The surface to be covered is a largely helical patch on a CheY-like chemotaxis protein from Novispirillum itersonii, where nonpolar side chains lie among charged and polar ones. The binder is a 122-residue nanobody. Every structure and outcome here comes from a model's prediction, not from an experiment.

Target: MTHRVLFVDDEKNVLSALRRTFHSDFLVETAGNAPEALKKFMAGEVFAVTITDMDMPGVTGRQLVQQIRRIAPWTARIILTGKPSIDTATEMLANDEIYRYLLKPSSPEKLREAIQEGIQWHIAKVEELGGINPGIILSSVRDLMPGDEITADVVSTQGNVLVRRGSIADAATIDALRRLEEAGRLITRVPVRRFS

Starting nanobody: QVQLVETGGGLVQAGGSLRLSCAASGNIEDFLAGGWYRQAPGKQRELVAAILFFGFTLYADSVQGRFTISRDNAKNAVYLQMNSLTPEDTAVYFCNARAANRGRGGAIEYYWGQGTQVTVSS

Folding the sequences together gives this model.
Amino acid sequence: MTHRVLFVDDEKNVLSALRRTFHSDFLVETAGNAPEALKKFMAGEVFAVTITDMDMPGVTGRQLVQQIRRIAPWTARIILTGKPSIDTATEMLANDEIYRYLLKPSSPEKLREAIQEGIQWHIAKVEELGGINPGIILSSVRDLMPGDEITADVVSTQGNVLVRRGSIADAATIDALRRLEEAGRLITRVPVRRFS
Amino acid sequence: QVQLVETGGGLVQAGGSLRLSCAASGNIEDFLAGGWYRQAPGKQRELVAAILFFGFTLYADSVQGRFTISRDNAKNAVYLQMNSLTPEDTAVYFCNARAANRGRGGAIEYYWGQGTQVTVSS
């Protein structure tokens, strides 16, 4: 099962290493700072999990997760920090700013497990919200309907963009996506805007 | 029902300036974010600028330093100042607002304007 995961860190080498480590597990996206990450959300991209460094210049990881909570409540939010604070962690968890607070360094195994649990949190949150918010639904390929606006790129297991963000789904496109899913070349949920 | 209305579009020469306005017809409670998006013929709608809950602003790389987004809370209006315009800025510009729906457990309500044409001639 392939979900989109966003890593946010101001160190390019860290992002490169994370991408190499997890590219076969998840659809990995990266951002070098909080404004870059927020632009992805504001452009309509949907992430199951965002993992962010706490200490970034300008907009901090805490400010980032506070914004994500408001504009994308379906996204699991994980802080990864080299400078832990019990008081800060307790506050952020109690205020529902984050799903999880992790220490740097974390082994790839521990981080993979945290992301997989975050994906389950995301799935449960989408059910609790009744979908991804008014006009945006996280649909299975089977449940796509003609007229749905696709709000994030639909990517195959091989990395090919099959449908671009902003496309209106038609019957032919839906049938093609279903065939790819049946062949195991597409394993994902599709964020759509559906008028009701 | 809240409606968003864009004004300020039009034809301008390259190097010129325009100021777009987006006004809500009613009150938008629990404002989360406002934004300007644009769509050129045959292209996908793209984010141009956004202003978030804390007043934090975001810009597409192609407009950074030339465009400025702002909000007037008292007037329920969002503005886009566009300077140093080029033909590549030609598009229909749409404003958007996002608000929390308190009655649906934090669901987000989206409001879109109908768009205003901006045409930049060489």

Numbering runs sequentially along each chain, without an antibody scheme. At the outset, the nanobody's CDR1, CDR2, CDR3 and framework all converge on target M42. Each mutant is compared with the parent sequence, meaning the best design so far.

## Mutant 1: R98K

R98K, in CDR3, decreases predicted affinity. Arginine lies against target M42 and hydrogen-bonds to its backbone, whereas lysine only grazes M42 and I71, and the nanobody shifts. Since the charge is retained, the reach and bonding geometry of the guanidinium group probably matter.

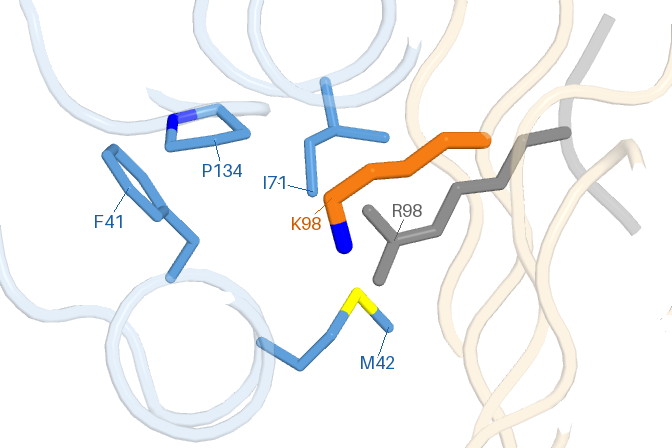
R98K near target M42 and I71, with the old side chain gray, the new one orange and target residues blue. Here and below, any dashes link polar atoms that lie close in one sampled model; the text goes by what most predictions agree on, which may be fewer bonds.

## Mutant 2: I108F

The calculation disfavors I108F, also in CDR3. Isoleucine rests on target I71, P73 and W74, but with phenylalanine the model finds no reliable binding arrangement. A rigid ring may fit this nonpolar patch less readily than a branched chain.

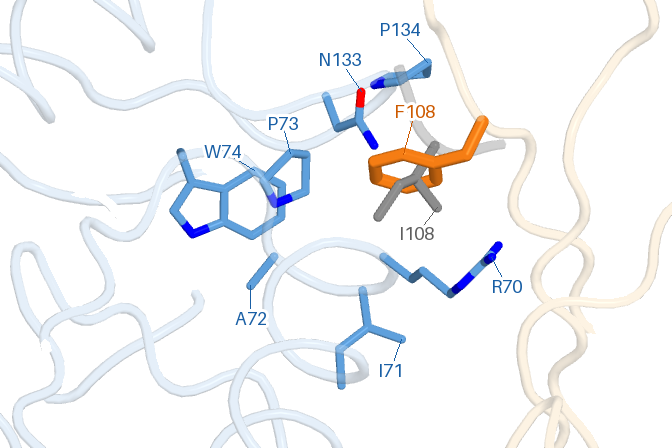
I108F, overlaid on the earlier pose, near target I71, P73 and W74.

## Mutant 3: L52N

L52N, in CDR2, is a much poorer predicted binder. Leucine sits among target L38, M42 and Q67, and asparagine leaves the placement uncertain. The two are similar in size, so the likely problem is a polar amide in hydrophobic surroundings.

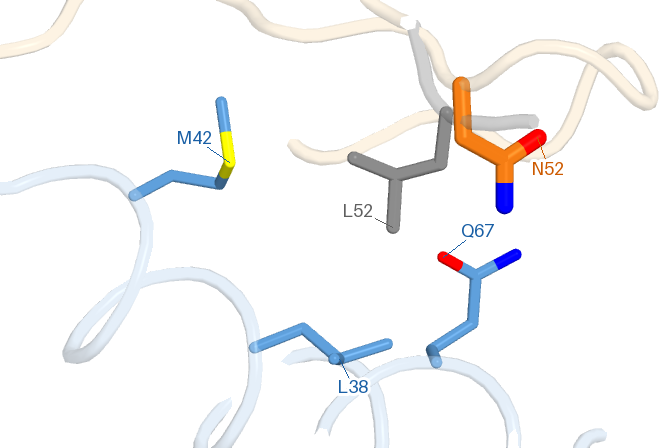
L52N, overlaid on the earlier pose, with target L38, M42 and Q67.

## Mutant 4: F53Q

F53Q leaves predicted affinity about level, and the parent sequence stays. The CDR2 phenylalanine leans on target R70, while glutamine merely brushes target L93 in a different binding arrangement. This tie therefore says little about how glutamine suits the original site.

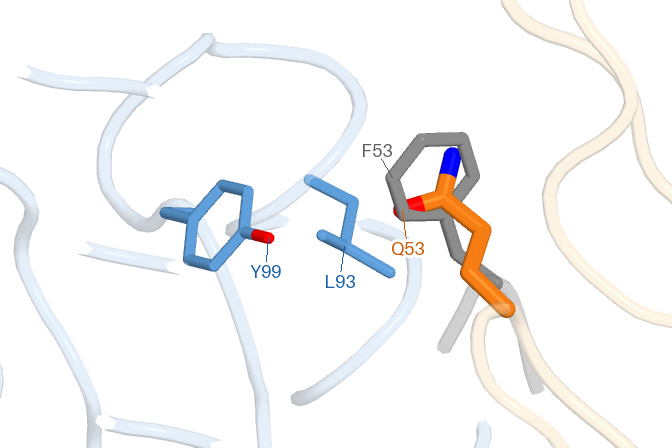
F53Q near target L93 and Y99, with the old binder overlaid on the new pose.

## Mutant 5: A33F

Predicted affinity falls steeply with A33F, in CDR1. Alanine's methyl group touches target M42, and the mutant cannot be placed with confidence. Where so short a side chain already reaches the target, there is probably no room for a ring.

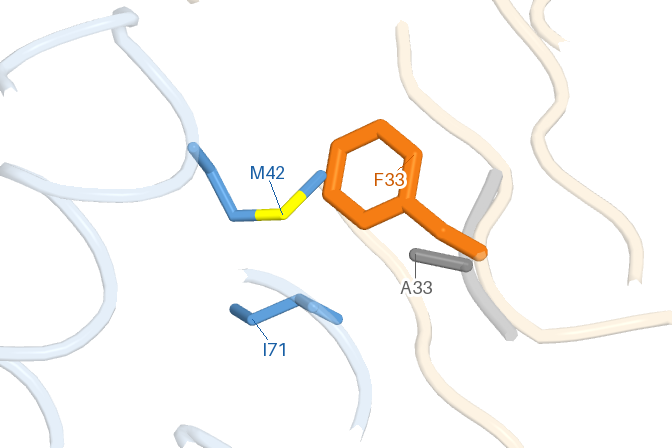
A33F, overlaid on the earlier pose, beside target M42 and I71.

## Mutant 6: R98V

R98V is strongly disfavored by the calculation. Arginine's packing and hydrogen bond at target M42 give way to an uncertain complex. Valine is short and has no side-chain donor, so it plausibly fills neither role.

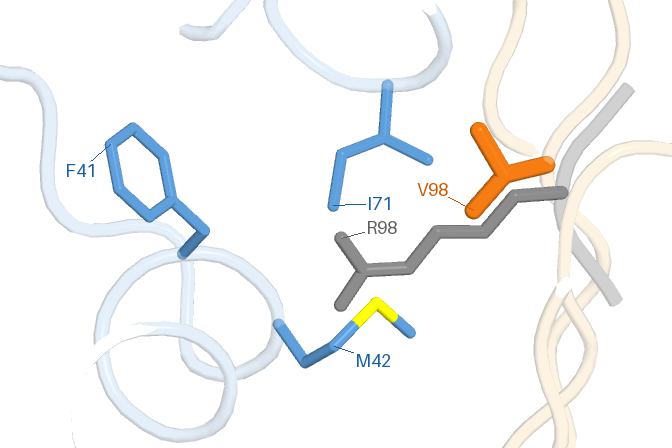
R98V with target F41, M42 and I71.

## Mutant 7: F56I

F56I, in CDR2, is predicted to boost binding and becomes the parent sequence. Phenylalanine covers target P35, L38 and V59; isoleucine keeps V59 and reaches Q67 instead of the other two. Binder F53 gains a backbone hydrogen bond to Q67, though binder L47 leaves target A43. The smaller hydrophobe may let the loop settle toward Q67.

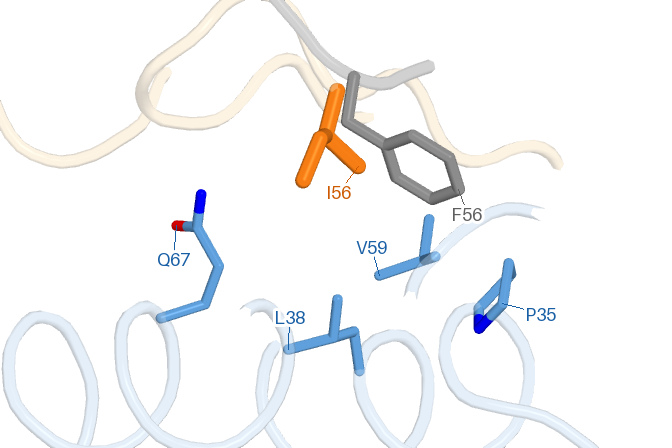
F56I among target P35, L38, V59 and Q67.

## Mutant 8: L32V

Predicted affinity increases with L32V, in CDR1, which joins F56I in the parent sequence. Both leucine and valine lie against target R70, whose long aliphatic stem offers a nonpolar surface. Binder I108 loses touch with target I71. These contacts do not explain the gain.

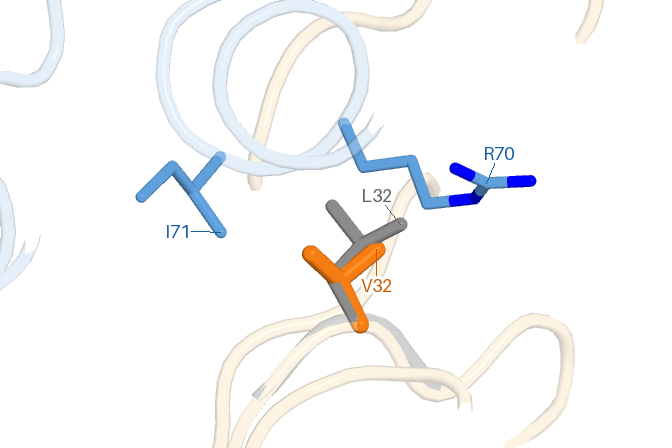
L32V near target R70 and I71, with the old binder overlaid on the new pose.

## Mutant 9: L52E

L52E is far inferior by the score. Leucine's fit against target L38, M42 and Q67 is lost, and no dependable complex emerges. Burying a carboxylate is costly, and together with L52N this suggests that the position needs a nonpolar side chain.

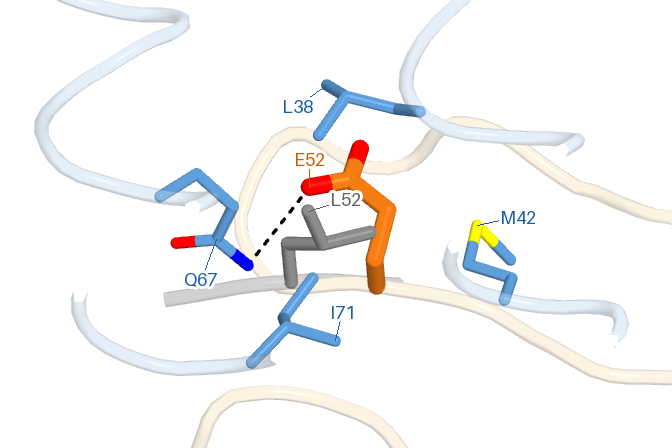
L52E with target L38, M42, Q67 and I71.

## Mutant 10: L58W

L58W, in CDR2, is predicted to diminish binding greatly. Leucine nestles against P35, L38 and K39 on a target helix, whereas tryptophan leaves the model unsure of the placement. Both are hydrophobic, so the indole's bulk is the likely obstacle.

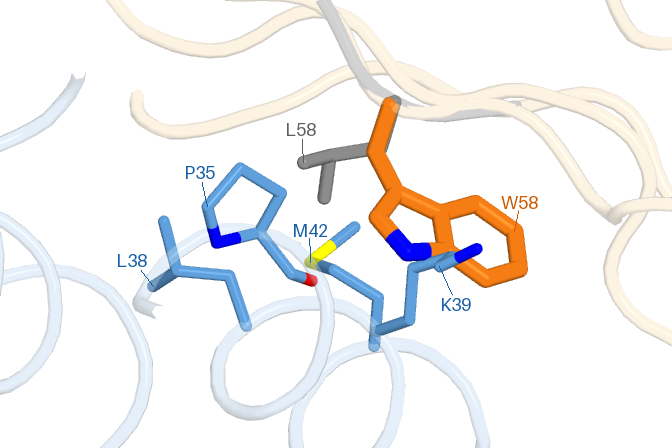
L58W, overlaid on the earlier pose, with target P35, L38 and K39.

## Mutant 11: I108G

I108G is a poorer predicted binder. In the current parent sequence, isoleucine touches target P73 and makes a backbone hydrogen bond to target N133. Glycine holds no lasting contact, and new ones elsewhere, such as binder R104 with target F195, do not compensate. Losing the side chain probably both removes packing and loosens CDR3.

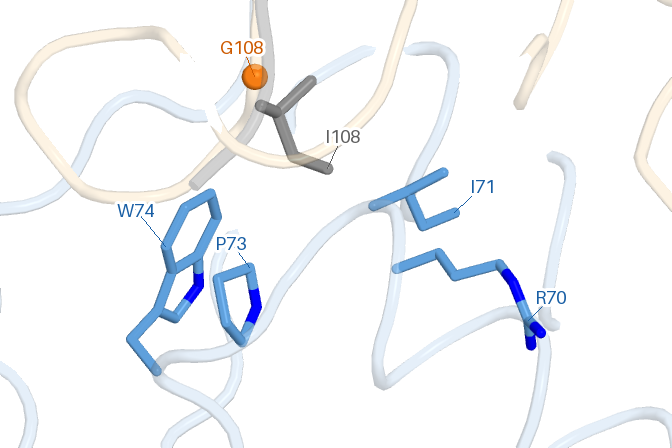
I108G near target I71, P73 and W74.

## Mutant 12: F53L

The calculation favors F53L, which is carried forward alongside L32V/F56I. Leucine preserves the backbone hydrogen bond to target Q67 but gives up target R70, which binder F54 now covers. A smaller residue at 53 may allow the neighboring ring to take over that surface.

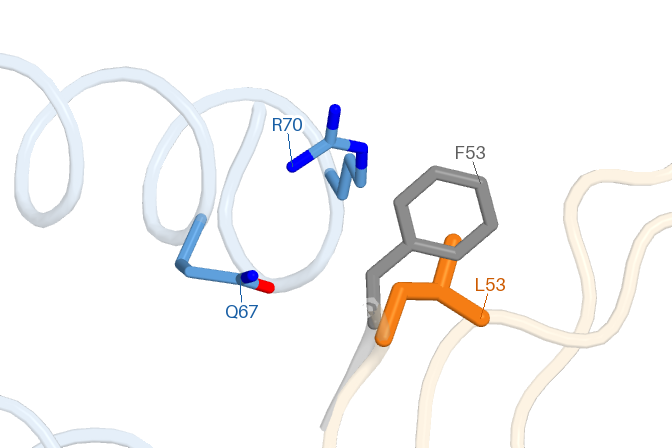
F53L with target Q67 and R70, the old binder overlaid on the new pose.

## Mutant 13: R98M

With R98M, predicted affinity decreases. Methionine still lies against target M42 but cannot donate arginine's hydrogen bond. The nanobody shifts, and its F54 and I108 leave target R70 and P73, respectively. Lysine offers charge, methionine offers packing and valine does worst, suggesting that this site needs both length and arginine's polar tip.

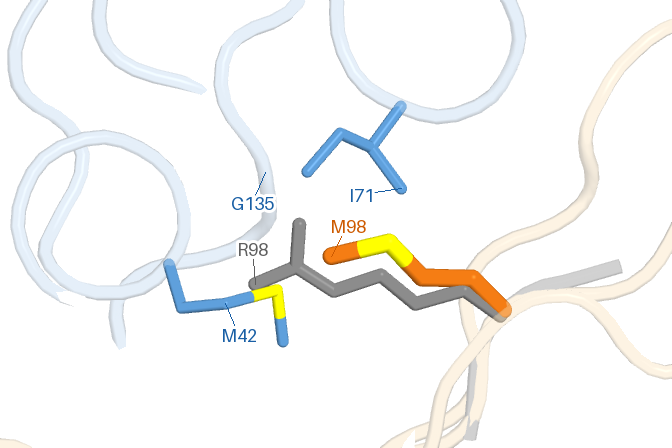
R98M near target M42, I71 and G135, with the old binder overlaid on the new pose.

## Mutant 14: Y110S

Y110S, in CDR3, is inferior by the score. In this parent sequence, tyrosine lies along the target loop N133, P134 and G135, hydrogen-bonding to the backbone of N133 and G135. Serine only skims G135, and the nanobody moves. A hydroxyl apparently does little without the ring's reach and surface.

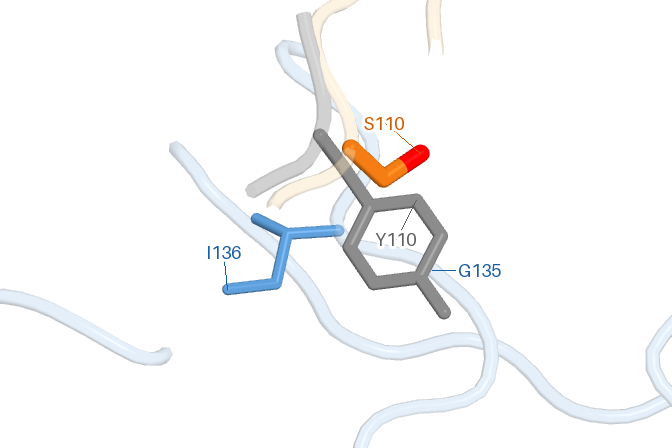
Y110S near target G135 and I136, with the old binder overlaid on the new pose.

## Mutant 15: E109D

The calculation is essentially indifferent to E109D, and the change is not kept. Neither acid holds a persistent contact with the target from this CDR3 position. Although the nanobody shifts, shortening the side chain has no evident interaction to disturb.

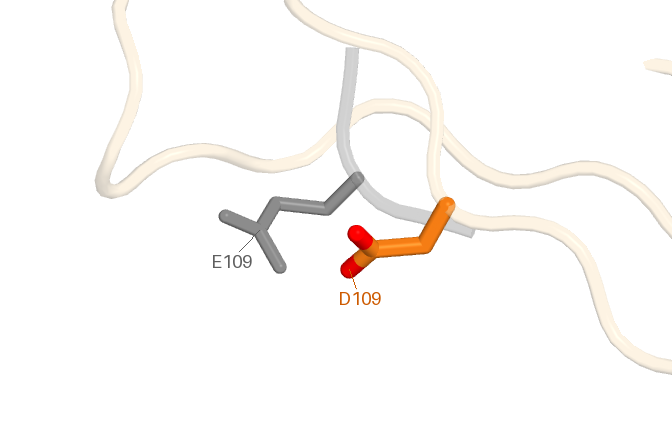
E109D, with no target residue close enough to draw.

## Mutant 16: G34M

G34M, in CDR1, is predicted to diminish binding. Glycine is only just in touch with target M42, and methionine forms no stable contact, while binder F54 loses target R70. The added bulk may disturb the nanobody's own loops, but the contacts leave the cause open.

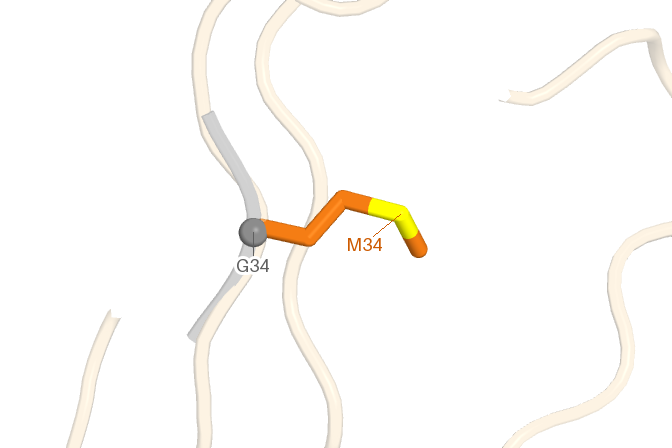
G34M, with the old binder overlaid on the new pose and no target residue close enough to draw.

## Mutant 17: Y110T

Y110T brings a large decrease in predicted affinity. Threonine keeps none of tyrosine's hold on the target loop from N133 to G135. The nanobody shifts, separating its L52 from target M42 and its F54 from target R70. Like serine, threonine seems too short, and the lost central packing may explain its heavier penalty.

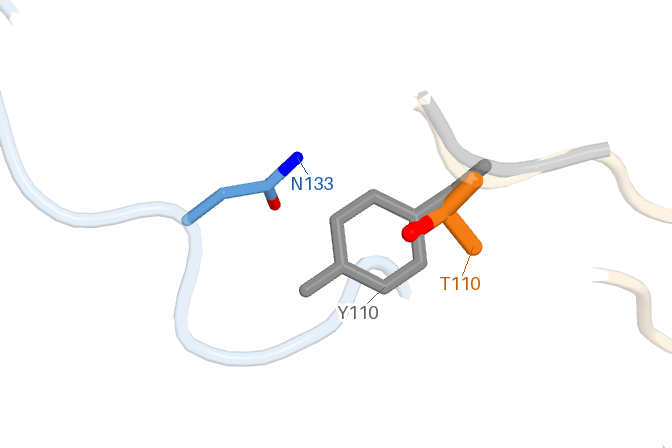
Y110T near target N133, with the old binder overlaid on the new pose.

## Mutant 18: I108L

I108L is about equal by the score, so isoleucine remains. Where isoleucine touches target P73, leucine also reaches I71 and W74 in a shifted complex, with no predicted benefit. Considered with phenylalanine and glycine, it suggests that a medium aliphatic side chain suits this position.

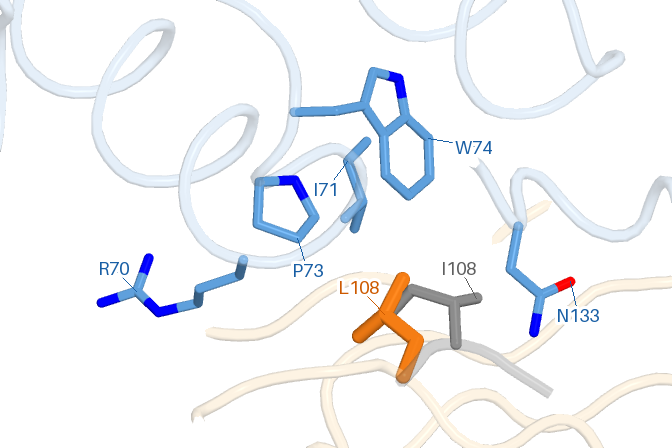
I108L with target I71, P73, W74 and N133.

## What the target asks of a binder

The best design overall is L32V/F53L/F56I, a far better predicted binder than the starting nanobody, with a confidently modelled interface.

Final nanobody: QVQLVETGGGLVQAGGSLRLSCAASGNIEDFVAGGWYRQAPGKQRELVAAILLFGITLYADSVQGRFTISRDNAKNAVYLQMNSLTPEDTAVYFCNARAANRGRGGAIEYYWGQGTQVTVSS

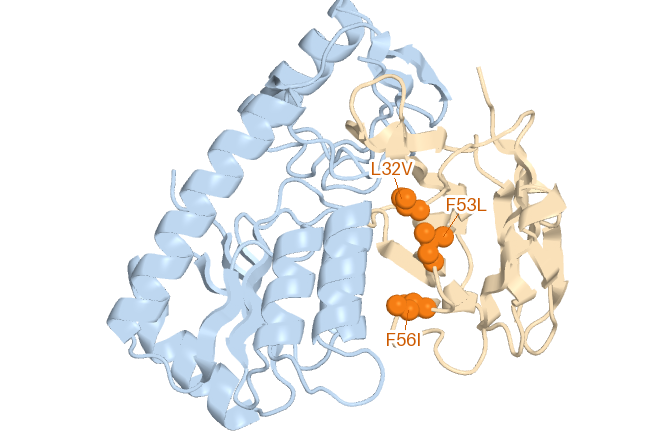
The final complex, with the target pale blue, the binder pale orange and the side chains that differ from the start as orange spheres.

The predictions favor a close, mostly nonpolar fit around target M42 and its helix: a small residue at binder 33, leucine at 52 and 58, and arginine at 98 to bond to the M42 backbone. Framework residues contribute too, although no mutant tests them. Binder Y37 bonds to that same backbone, L47 lies against M42, and D61 forms a salt bridge with target K39.

Toward target V59, Q67 and R70, the calculation prefers compact aliphatic residues at binder 32, 53 and 56, with binder F54 covering R70. In CDR3 it favors isoleucine or leucine at 108, against target P73, and tyrosine at 110, along target N133 to G135.

The changes to avoid, by these predictions, are added bulk at binder 33, 34 or 58, polarity or charge at 52, a ring or glycine at 108, and shorter substitutes for R98 or Y110.